# Designing a nanobody against an Acetobacteraceae methyltransferase

The target methyltransferase, possibly a single domain: MINSAEYWEKRYKRGRNSGSGSYGRLARFKADVINRVIAETRAASLMDFGCGDGNQLSLMTPLPYVGLDVSRTALAALRARFADQPLYRFLHPDDLPGNLRCDITVSGDVIYHLVEDEVFETYMEDLFQHALRFVVIYSSNHEEPYTGSHIRHRRFTDFIAARFPEWRRVLHIPNPYPWDPARKTETTFSDFHIFAAPAQAGAG

The starting nanobody, numbered sequentially like the target: QVQLVESGGGLVQAGGSLRLSCAASGFSISDYNMAWYRQAPGKEREWVAAIRDDGDITKYADSVKGRFTISRDNAKNTVYLQMNSLKPEDTAVYYCYVFINIVYWGQGTQVTVSA

Predicted starting complex, target first:
Amino acid sequence: MINSAEYWEKRYKRGRNSGSGSYGRLARFKADVINRVIAETRAASLMDFGCGDGNQLSLMTPLPYVGLDVSRTALAALRARFADQPLYRFLHPDDLPGNLRCDITVSGDVIYHLVEDEVFETYMEDLFQHALRFVVIYSSNHEEPYTGSHIRHRRFTDFIAARFPEWRRVLHIPNPYPWDPARKTETTFSDFHIFAAPAQAGAG
Amino acid sequence: QVQLVESGGGLVQAGGSLRLSCAASGFSISDYNMAWYRQAPGKEREWVAAIRDDGDITKYADSVKGRFTISRDNAKNTVYLQMNSLKPEDTAVYYCYVFINIVYWGQGTQVTVSA
């Protein structure tokens, strides 16, 4: 019954708020990890699967960037906010060329919002298909009974192991602000999980 | 076949100027944003400057603002980096960059700024 894309478009129109992860220490933690990954991998490009209102992007090291979102409202705002940035592009997934690829693809706080199995599976396939070297995921990673809300926690690492066995998790970075439902704006249930493509010499 | 060939590097005294060129083939630079990166010995490759495909928007790293200018000549399919008031810290291999379906790099041109 719930259509995740339709639900998220309504939230962006209604709230324009990126949610609790946009403030202070949570946004800084995400930026610090992503910026370190960019630096250590020497990434020349990054594709962001669910770029939201662009606050997270404003904290990142500048590099060629493709921001994807299903919300055309969010995309219009992003193009206006970053109109003077020649390194940044913002696309709806329907406009994403199949052969467009970046060194790194990023999914930050998106996976648990993809409540339909088919939407989740298509999203995960696109996330890996468009990555040349690394996939960076910031999400919860556990299974619990789905209640019909706009949130469905999944053990996505099991899905990756089954569907993309050639990709190897090379890093797991726990967040420093463990989830507390009484302090939603200052805590998170997400950790970083970083996967490396098979190296040509090491593909095995 | 996408190729980027940089030229114009060399040895220059501090305070001097150089103009780097990036000759592109296999695509039209009028269709893509272009950029310059550099890599000093023992350091990470870093972004220096970028120019939008229509030439209206340019952006620069803080370390080079006011000293470097990126430009393009679509008729020659060439991107330029004018480097003025050069400092020893600008010593690096400079790379031309384009993002088409994937990222393409040139071979690089050495710039050495002596004190």

Every structure and binding outcome here is computed, not measured.

## The three binding loops

How do N33S, D53E, I57T and N101D change affinity for the target?

Prediction: They probably raise it greatly. The starting design has no reliable placement, but this mutant does. In CDR1, Ser33 hydrogen-bonds to the backbone of target Pro86. In CDR2, Thr57 rests against target Asp84 and Pro86, while Glu53 makes no lasting contact. In CDR3, Asp101 touches target Asn99 and forms a backbone-to-backbone hydrogen bond with target Arg101. No single change can be credited. This mutant becomes the parent, the best design so far.

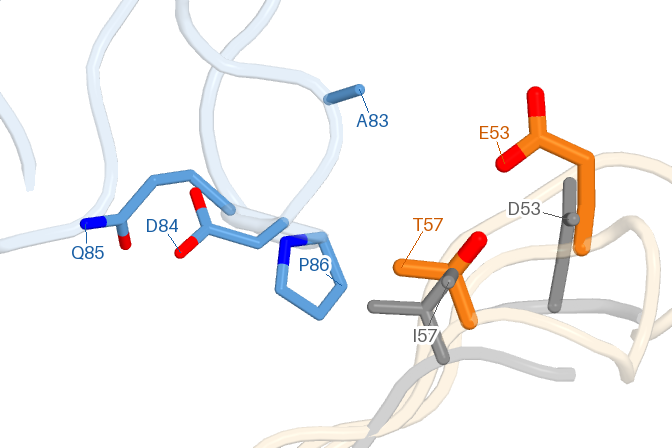
I57T and D53E near target Asp84 and Pro86, with old side chains gray, new ones orange and target residues blue. Dashes in these pictures mark polar contacts in a single prediction; only those that persist from model to model count as bonds in the text.

Should I expect S33Y, A35M, T57I and D101S to boost binding?

Prediction: No, expect a steep decline. The mutant has no dependable placement. In the parent's CDR1, small Ser33 and Ala35 meet target Pro86 and Leu87, so tyrosine and methionine may crowd that loop. Replacing binder Thr57 and Asp101 could also contribute.

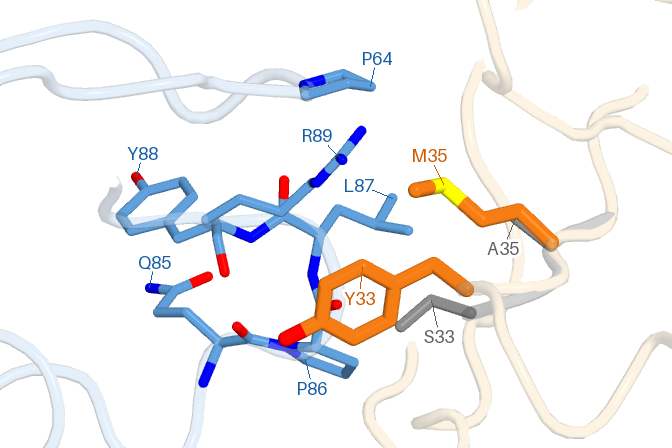
S33Y and A35M laid onto the parent's pose, near target Pro86 and Leu87.

Is the S33N, F99L mutant a stronger binder than the parent?

Prediction: Yes, stronger. Restored Asn33 keeps the hydrogen bond to target Pro86 and adds packing against it. In CDR3, Phe99 touches target Ser45, Val66, Leu100, Arg101 and Cys102, whereas Leu99 meets only Leu100. Leucine may fit more comfortably despite touching less, or asparagine may supply the gain. Both changes carry forward.

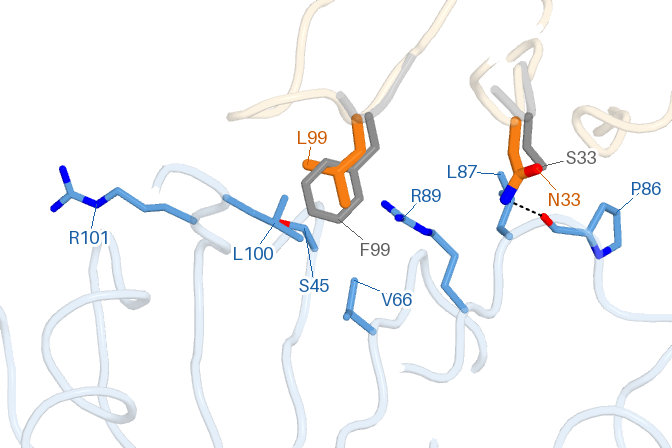
F99L and S33N with target Ser45, Pro86 and Leu100.

## CDR3 and its partner loops

Should I expect T57D, Y97F, D101G and V103T to leave binding intact, or change it?

Prediction: Change it, much for the worse. No convincing complex emerges. Binder Asp57 could repel target Asp84. In CDR3, Phe97 lacks the hydroxyl that probably bonds Tyr97 to the backbone of target Ala44, Thr103 makes another contact with that alanine more polar, and Gly101 may loosen the loop.

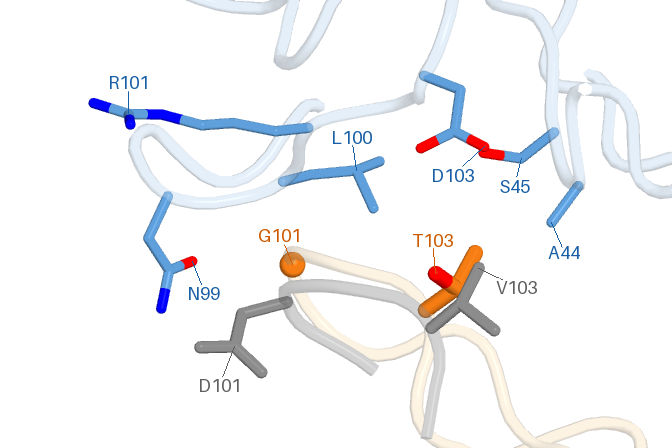
D101G and V103T near target Ala44, Asn99 and Arg101.

How should the T57W, I100F mutant rank against the parent in binding?

Prediction: Far below it. Its placement is uncertain. Tryptophan may be too large where binder Thr57 meets target Asp84 and Pro86. CDR3's Ile100 only grazes target Leu100, which need not mean there is room for an aromatic ring.

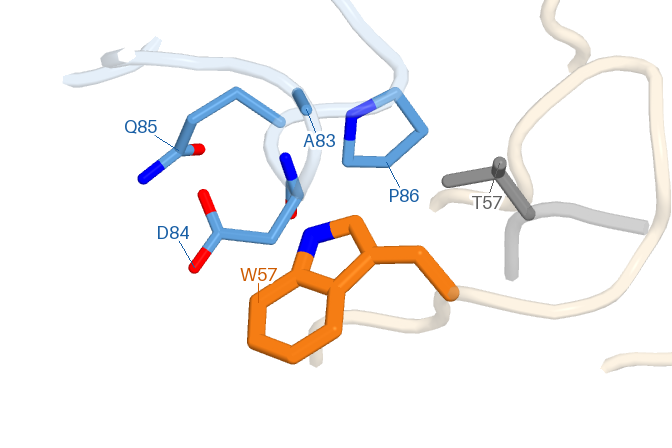
T57W beside target Asp84 and Pro86.

If I102E and V103I go into the binder, is the complex more or less stable?

Prediction: Much less stable. The mutant cannot be placed reliably. In the parent's CDR3, Ile102 lies against target Leu132 and Val103 against target Ala44. A charge beside leucine is plausibly costly, though the larger Ile103 may also interfere.

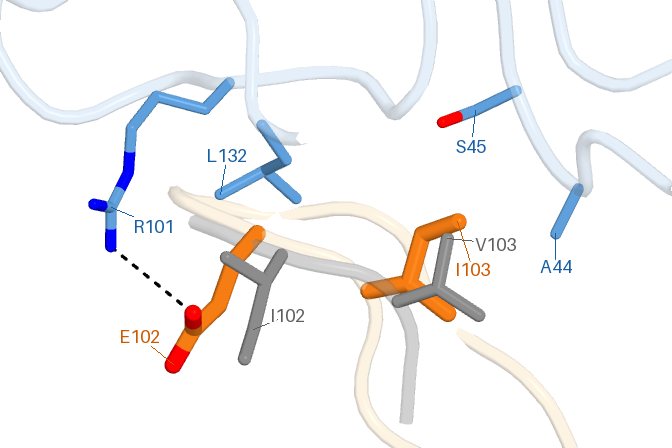
V103I and I102E near target Ala44 and Leu132.

## Around target Asp84 and Arg101

How do M34Y and R52F change affinity?

Prediction: They probably lower it sharply. No clear binding arrangement remains. CDR2's Arg52 touches target Pro86 and hydrogen-bonds to the target backbone at Ala83 and Gln85, bonds that a phenylalanine side chain cannot make. CDR1's Met34 only brushes target Leu87, but this position usually faces the nanobody's core, where tyrosine could disturb the fold.

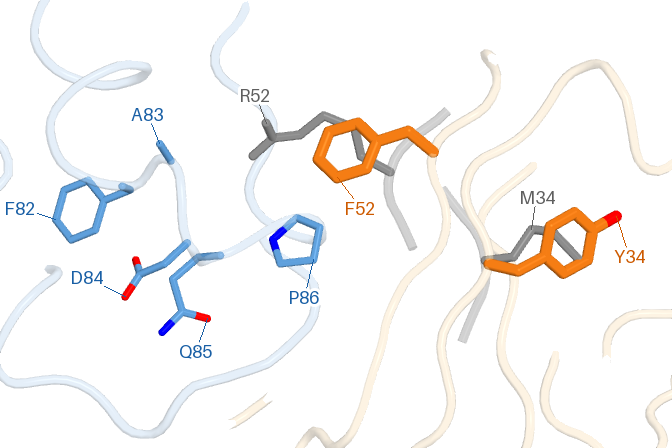
R52F and M34Y with target Ala83, Gln85 and Pro86.

Should I expect K59T and D101E to boost binding?

Prediction: No, expect a large decline. CDR2's Lys59 forms a salt bridge with target Asp84, whereas Thr59 hydrogen-bonds to that residue's backbone. Binder Glu101 preserves the contacts of Asp101, suggesting that the lost charge pair matters more. Elsewhere, binder Trp47 replaces Ala35 against target Leu87, binder Glu44 loses packing against target Arg42, and binder Arg52 loses its bond to target Gln85.

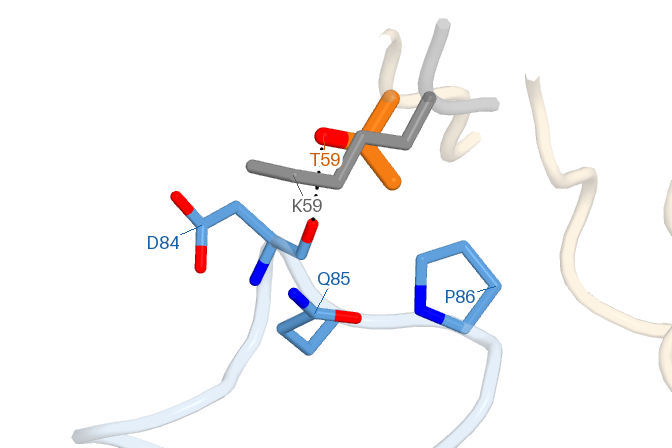
K59T beside target Asp84, Gln85 and Pro86.

Is the S28T, N33S, L99F, D101N mutant a stronger binder than the parent?

Prediction: No, weaker. CDR1 position 28 has no lasting contact either way, and binder Asn101 keeps the contacts of Asp101. Binder Ser33 loses packing against target Pro86, while Phe99 regains target Ser45, Val66 and Cys102. Undoing that earlier pair of changes is a likely cause: wider contact need not mean better fit.

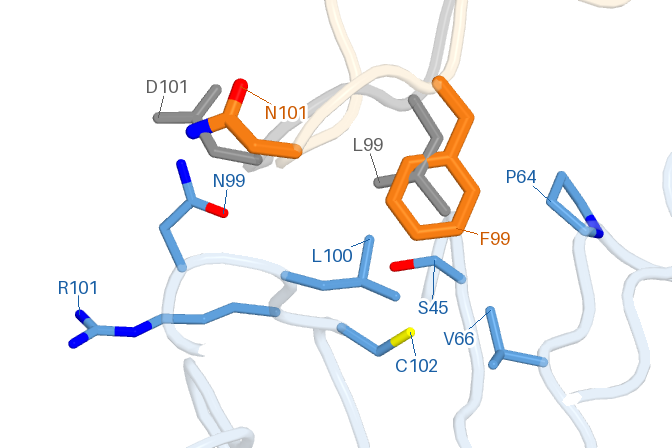
L99F and D101N near target Val66, Asn99, Leu100 and Arg101.

## Around target Ala44, Leu87 and Leu132

Should I expect Y97F and I102T to leave binding intact, or change it?

Prediction: Change it, greatly for the worse. Binder Phe97 still touches target Pro64 but loses the hydrogen bond to target Ala44. Smaller, polar Thr102 only skims target Leu132 and Arg101. Either CDR3 change could be responsible. Binder Glu44 and Arg52 also lose packing, and Trp47 again replaces Ala35 against target Leu87.

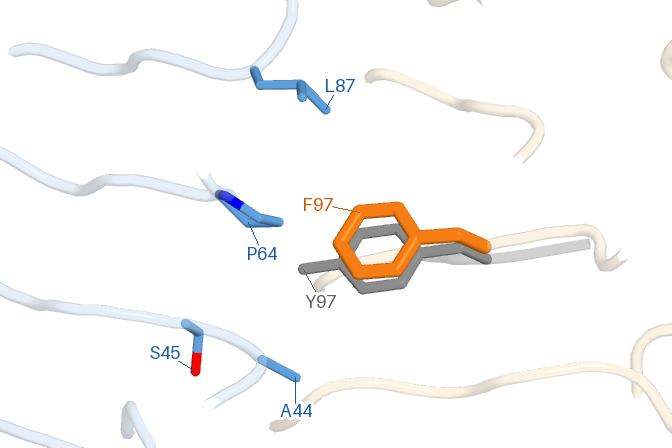
Y97F near target Ala44 and Pro64.

How should the A50M, I102T mutant rank against the parent?

Prediction: Far below it. No trustworthy placement emerges. CDR2's Ala50 sits against target Pro86 and Leu87, where methionine may not fit. Binder Thr102 may again weaken the hydrophobic contact with target Leu132, so crowding is only one candidate.

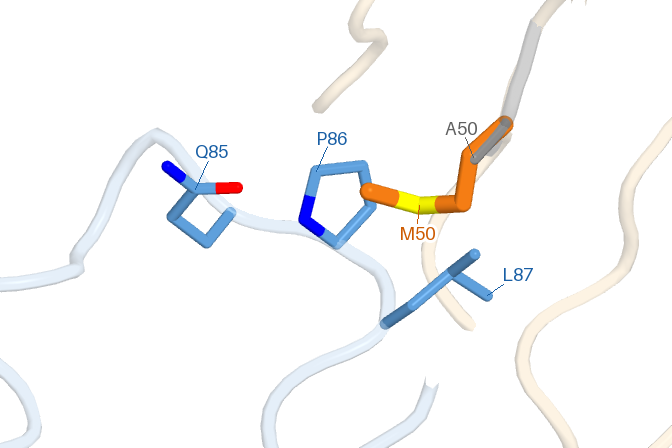
A50M laid onto the parent's pose, beside target Pro86 and Leu87.

If D31G and V103N go into the binder, is the complex more or less stable?

Prediction: Much more stable. Where CDR3's Val103 leans on target Ala44, Asn103 hydrogen-bonds to target Ser45 and Asp103. An amide suits these polar partners and probably explains the gain, though CDR1's Gly31, which like Asp31 has no lasting contact, could act indirectly. Binder Leu99 gains target Ser45, binder Trp47 takes over target Leu87 from Ala35, and binder Asn33 loses its packing but keeps its hydrogen bond. This mutant becomes the parent.

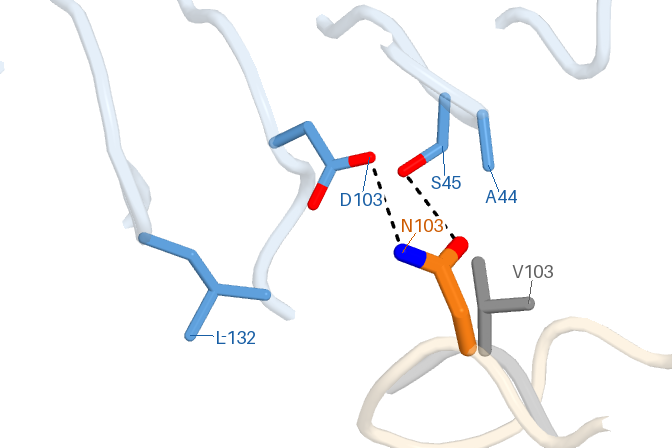
V103N beside target Ala44, Ser45 and Asp103.

## CDR2 and CDR3 together

How do K59E and I102L change affinity?

Prediction: They probably lower it greatly. Binder Glu59 reverses the charge and loses the salt bridge to target Asp84, while Leu102 leaves target Leu132 and only grazes target Asn99. The nanobody shifts: its framework Glu44 switches its salt bridge from target Arg42 to Arg133, and its Tyr37 bonds to target Ala44. Binder Tyr97 and Leu99 lose some packing, and the new contacts apparently fail to compensate.

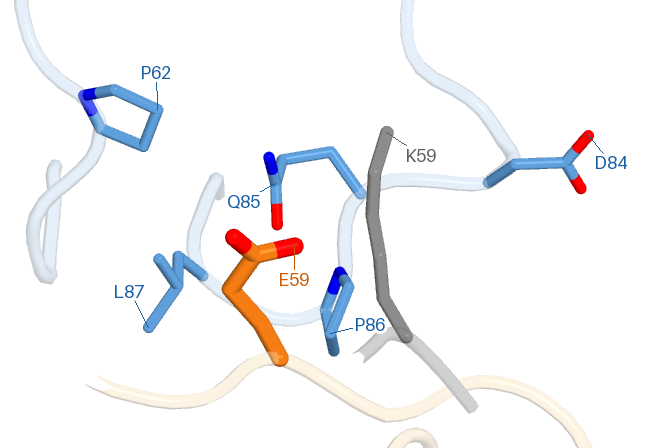
K59E near target Asp84, Pro86 and Leu87.

Should I expect N33R, R52Y, Y97G and N103H to boost binding?

Prediction: No, expect a severe decline. The mutant has no credible placement. All four replaced residues make hydrogen bonds in the parent, reaching target Pro86, Ala83, Ala44, Ser45 and Asp103. Such bonds need precise geometry, which these changes probably disrupt across all three loops.

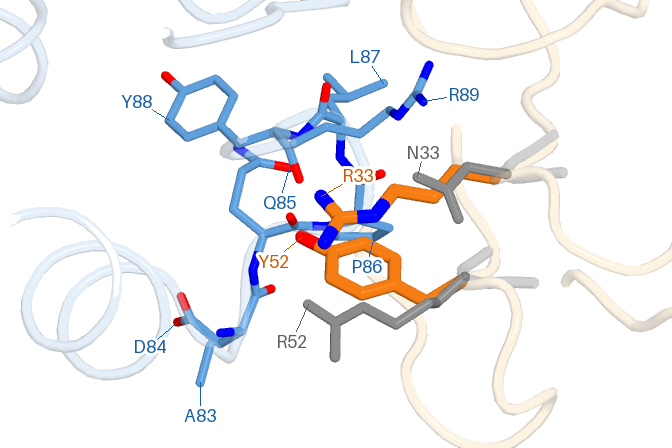
R52Y and N33R laid onto the parent's pose, near target Ala83 and Pro86.

Is the R52S, T57S, D101T, N103V mutant a stronger binder than the parent?

Prediction: No, far weaker. Its position on the target is unresolved. In CDR2, Ser52 is probably too short to reach target Ala83, and Ser57 offers less packing surface. In CDR3, valine cannot reproduce Asn103's side-chain hydrogen bonds, and branched Thr101 might disturb the backbone pairing.

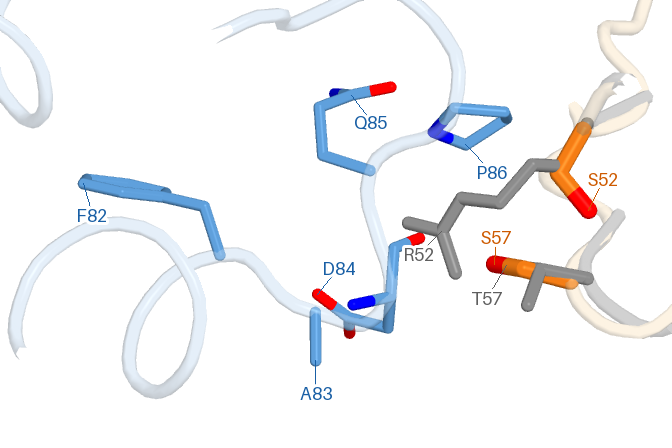
T57S and R52S near target Ala83, Asp84 and Pro86.

Should I expect T57R, T58S, Y97Q and I100V to leave binding intact, or change it?

Prediction: Change it, much for the worse. No reliable complex emerges. Binder Arg57 may be too bulky despite the nearby negative charge of target Asp84, and Gln97 removes the ring lying against target Pro64. The parent's Thr58 and Ile100 touch the target only lightly, so their contacts explain little.

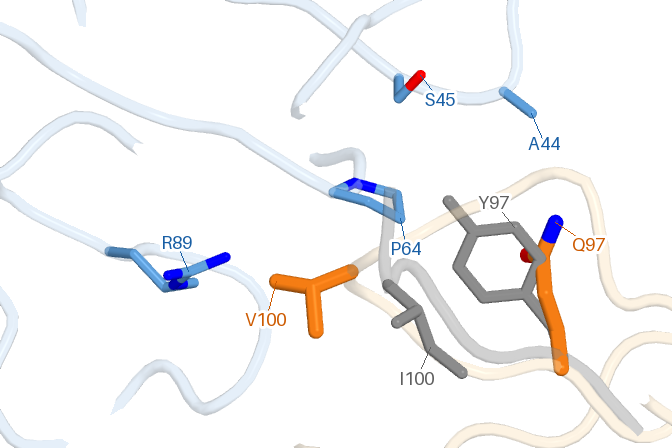
I100V and Y97Q laid onto the parent's pose, near target Ala44 and Pro64.

## The whole interface

The best design, predicted to bind far better than the start, has this sequence: QVQLVESGGGLVQAGGSLRLSCAASGFSISGYNMAWYRQAPGKEREWVAAIREDGDTTKYADSVKGRFTISRDNAKNTVYLQMNSLKPEDTAVYYCYVLIDINYWGQGTQVTVSA

It carries D31G, D53E, I57T, F99L, N101D and V103N, and its interface is modelled with confidence.

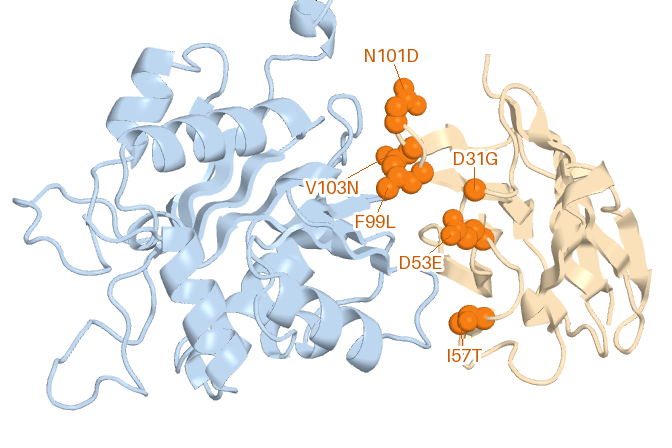
The final complex, with the target pale blue, the binder pale orange and side chains that differ from the start as orange spheres.

Because every mutant combines changes, preferences at single positions are inferences. Against the target's Ala83 to Leu87 loop, the predictions favor hydrogen-bond donors at binder positions 33 and 52, compact Ala50 and Thr57, and positive Lys59 opposite target Asp84.

In CDR3, they favor Tyr97 with both ring and hydroxyl, medium-sized Leu99, backbone pairing at Asp101, hydrophobic Ile102 against target Leu132, and the Asn103 amide facing target Ser45 and Asp103. Framework Glu44, Trp47 and Trp105, never varied, meet target Arg42, Leu87 and Ala44 respectively.

The predictions disfavor binders with bulky side chains at 50 or 57, no positive charge at 52 or 59, a replacement for Tyr97, or a polar residue at 102.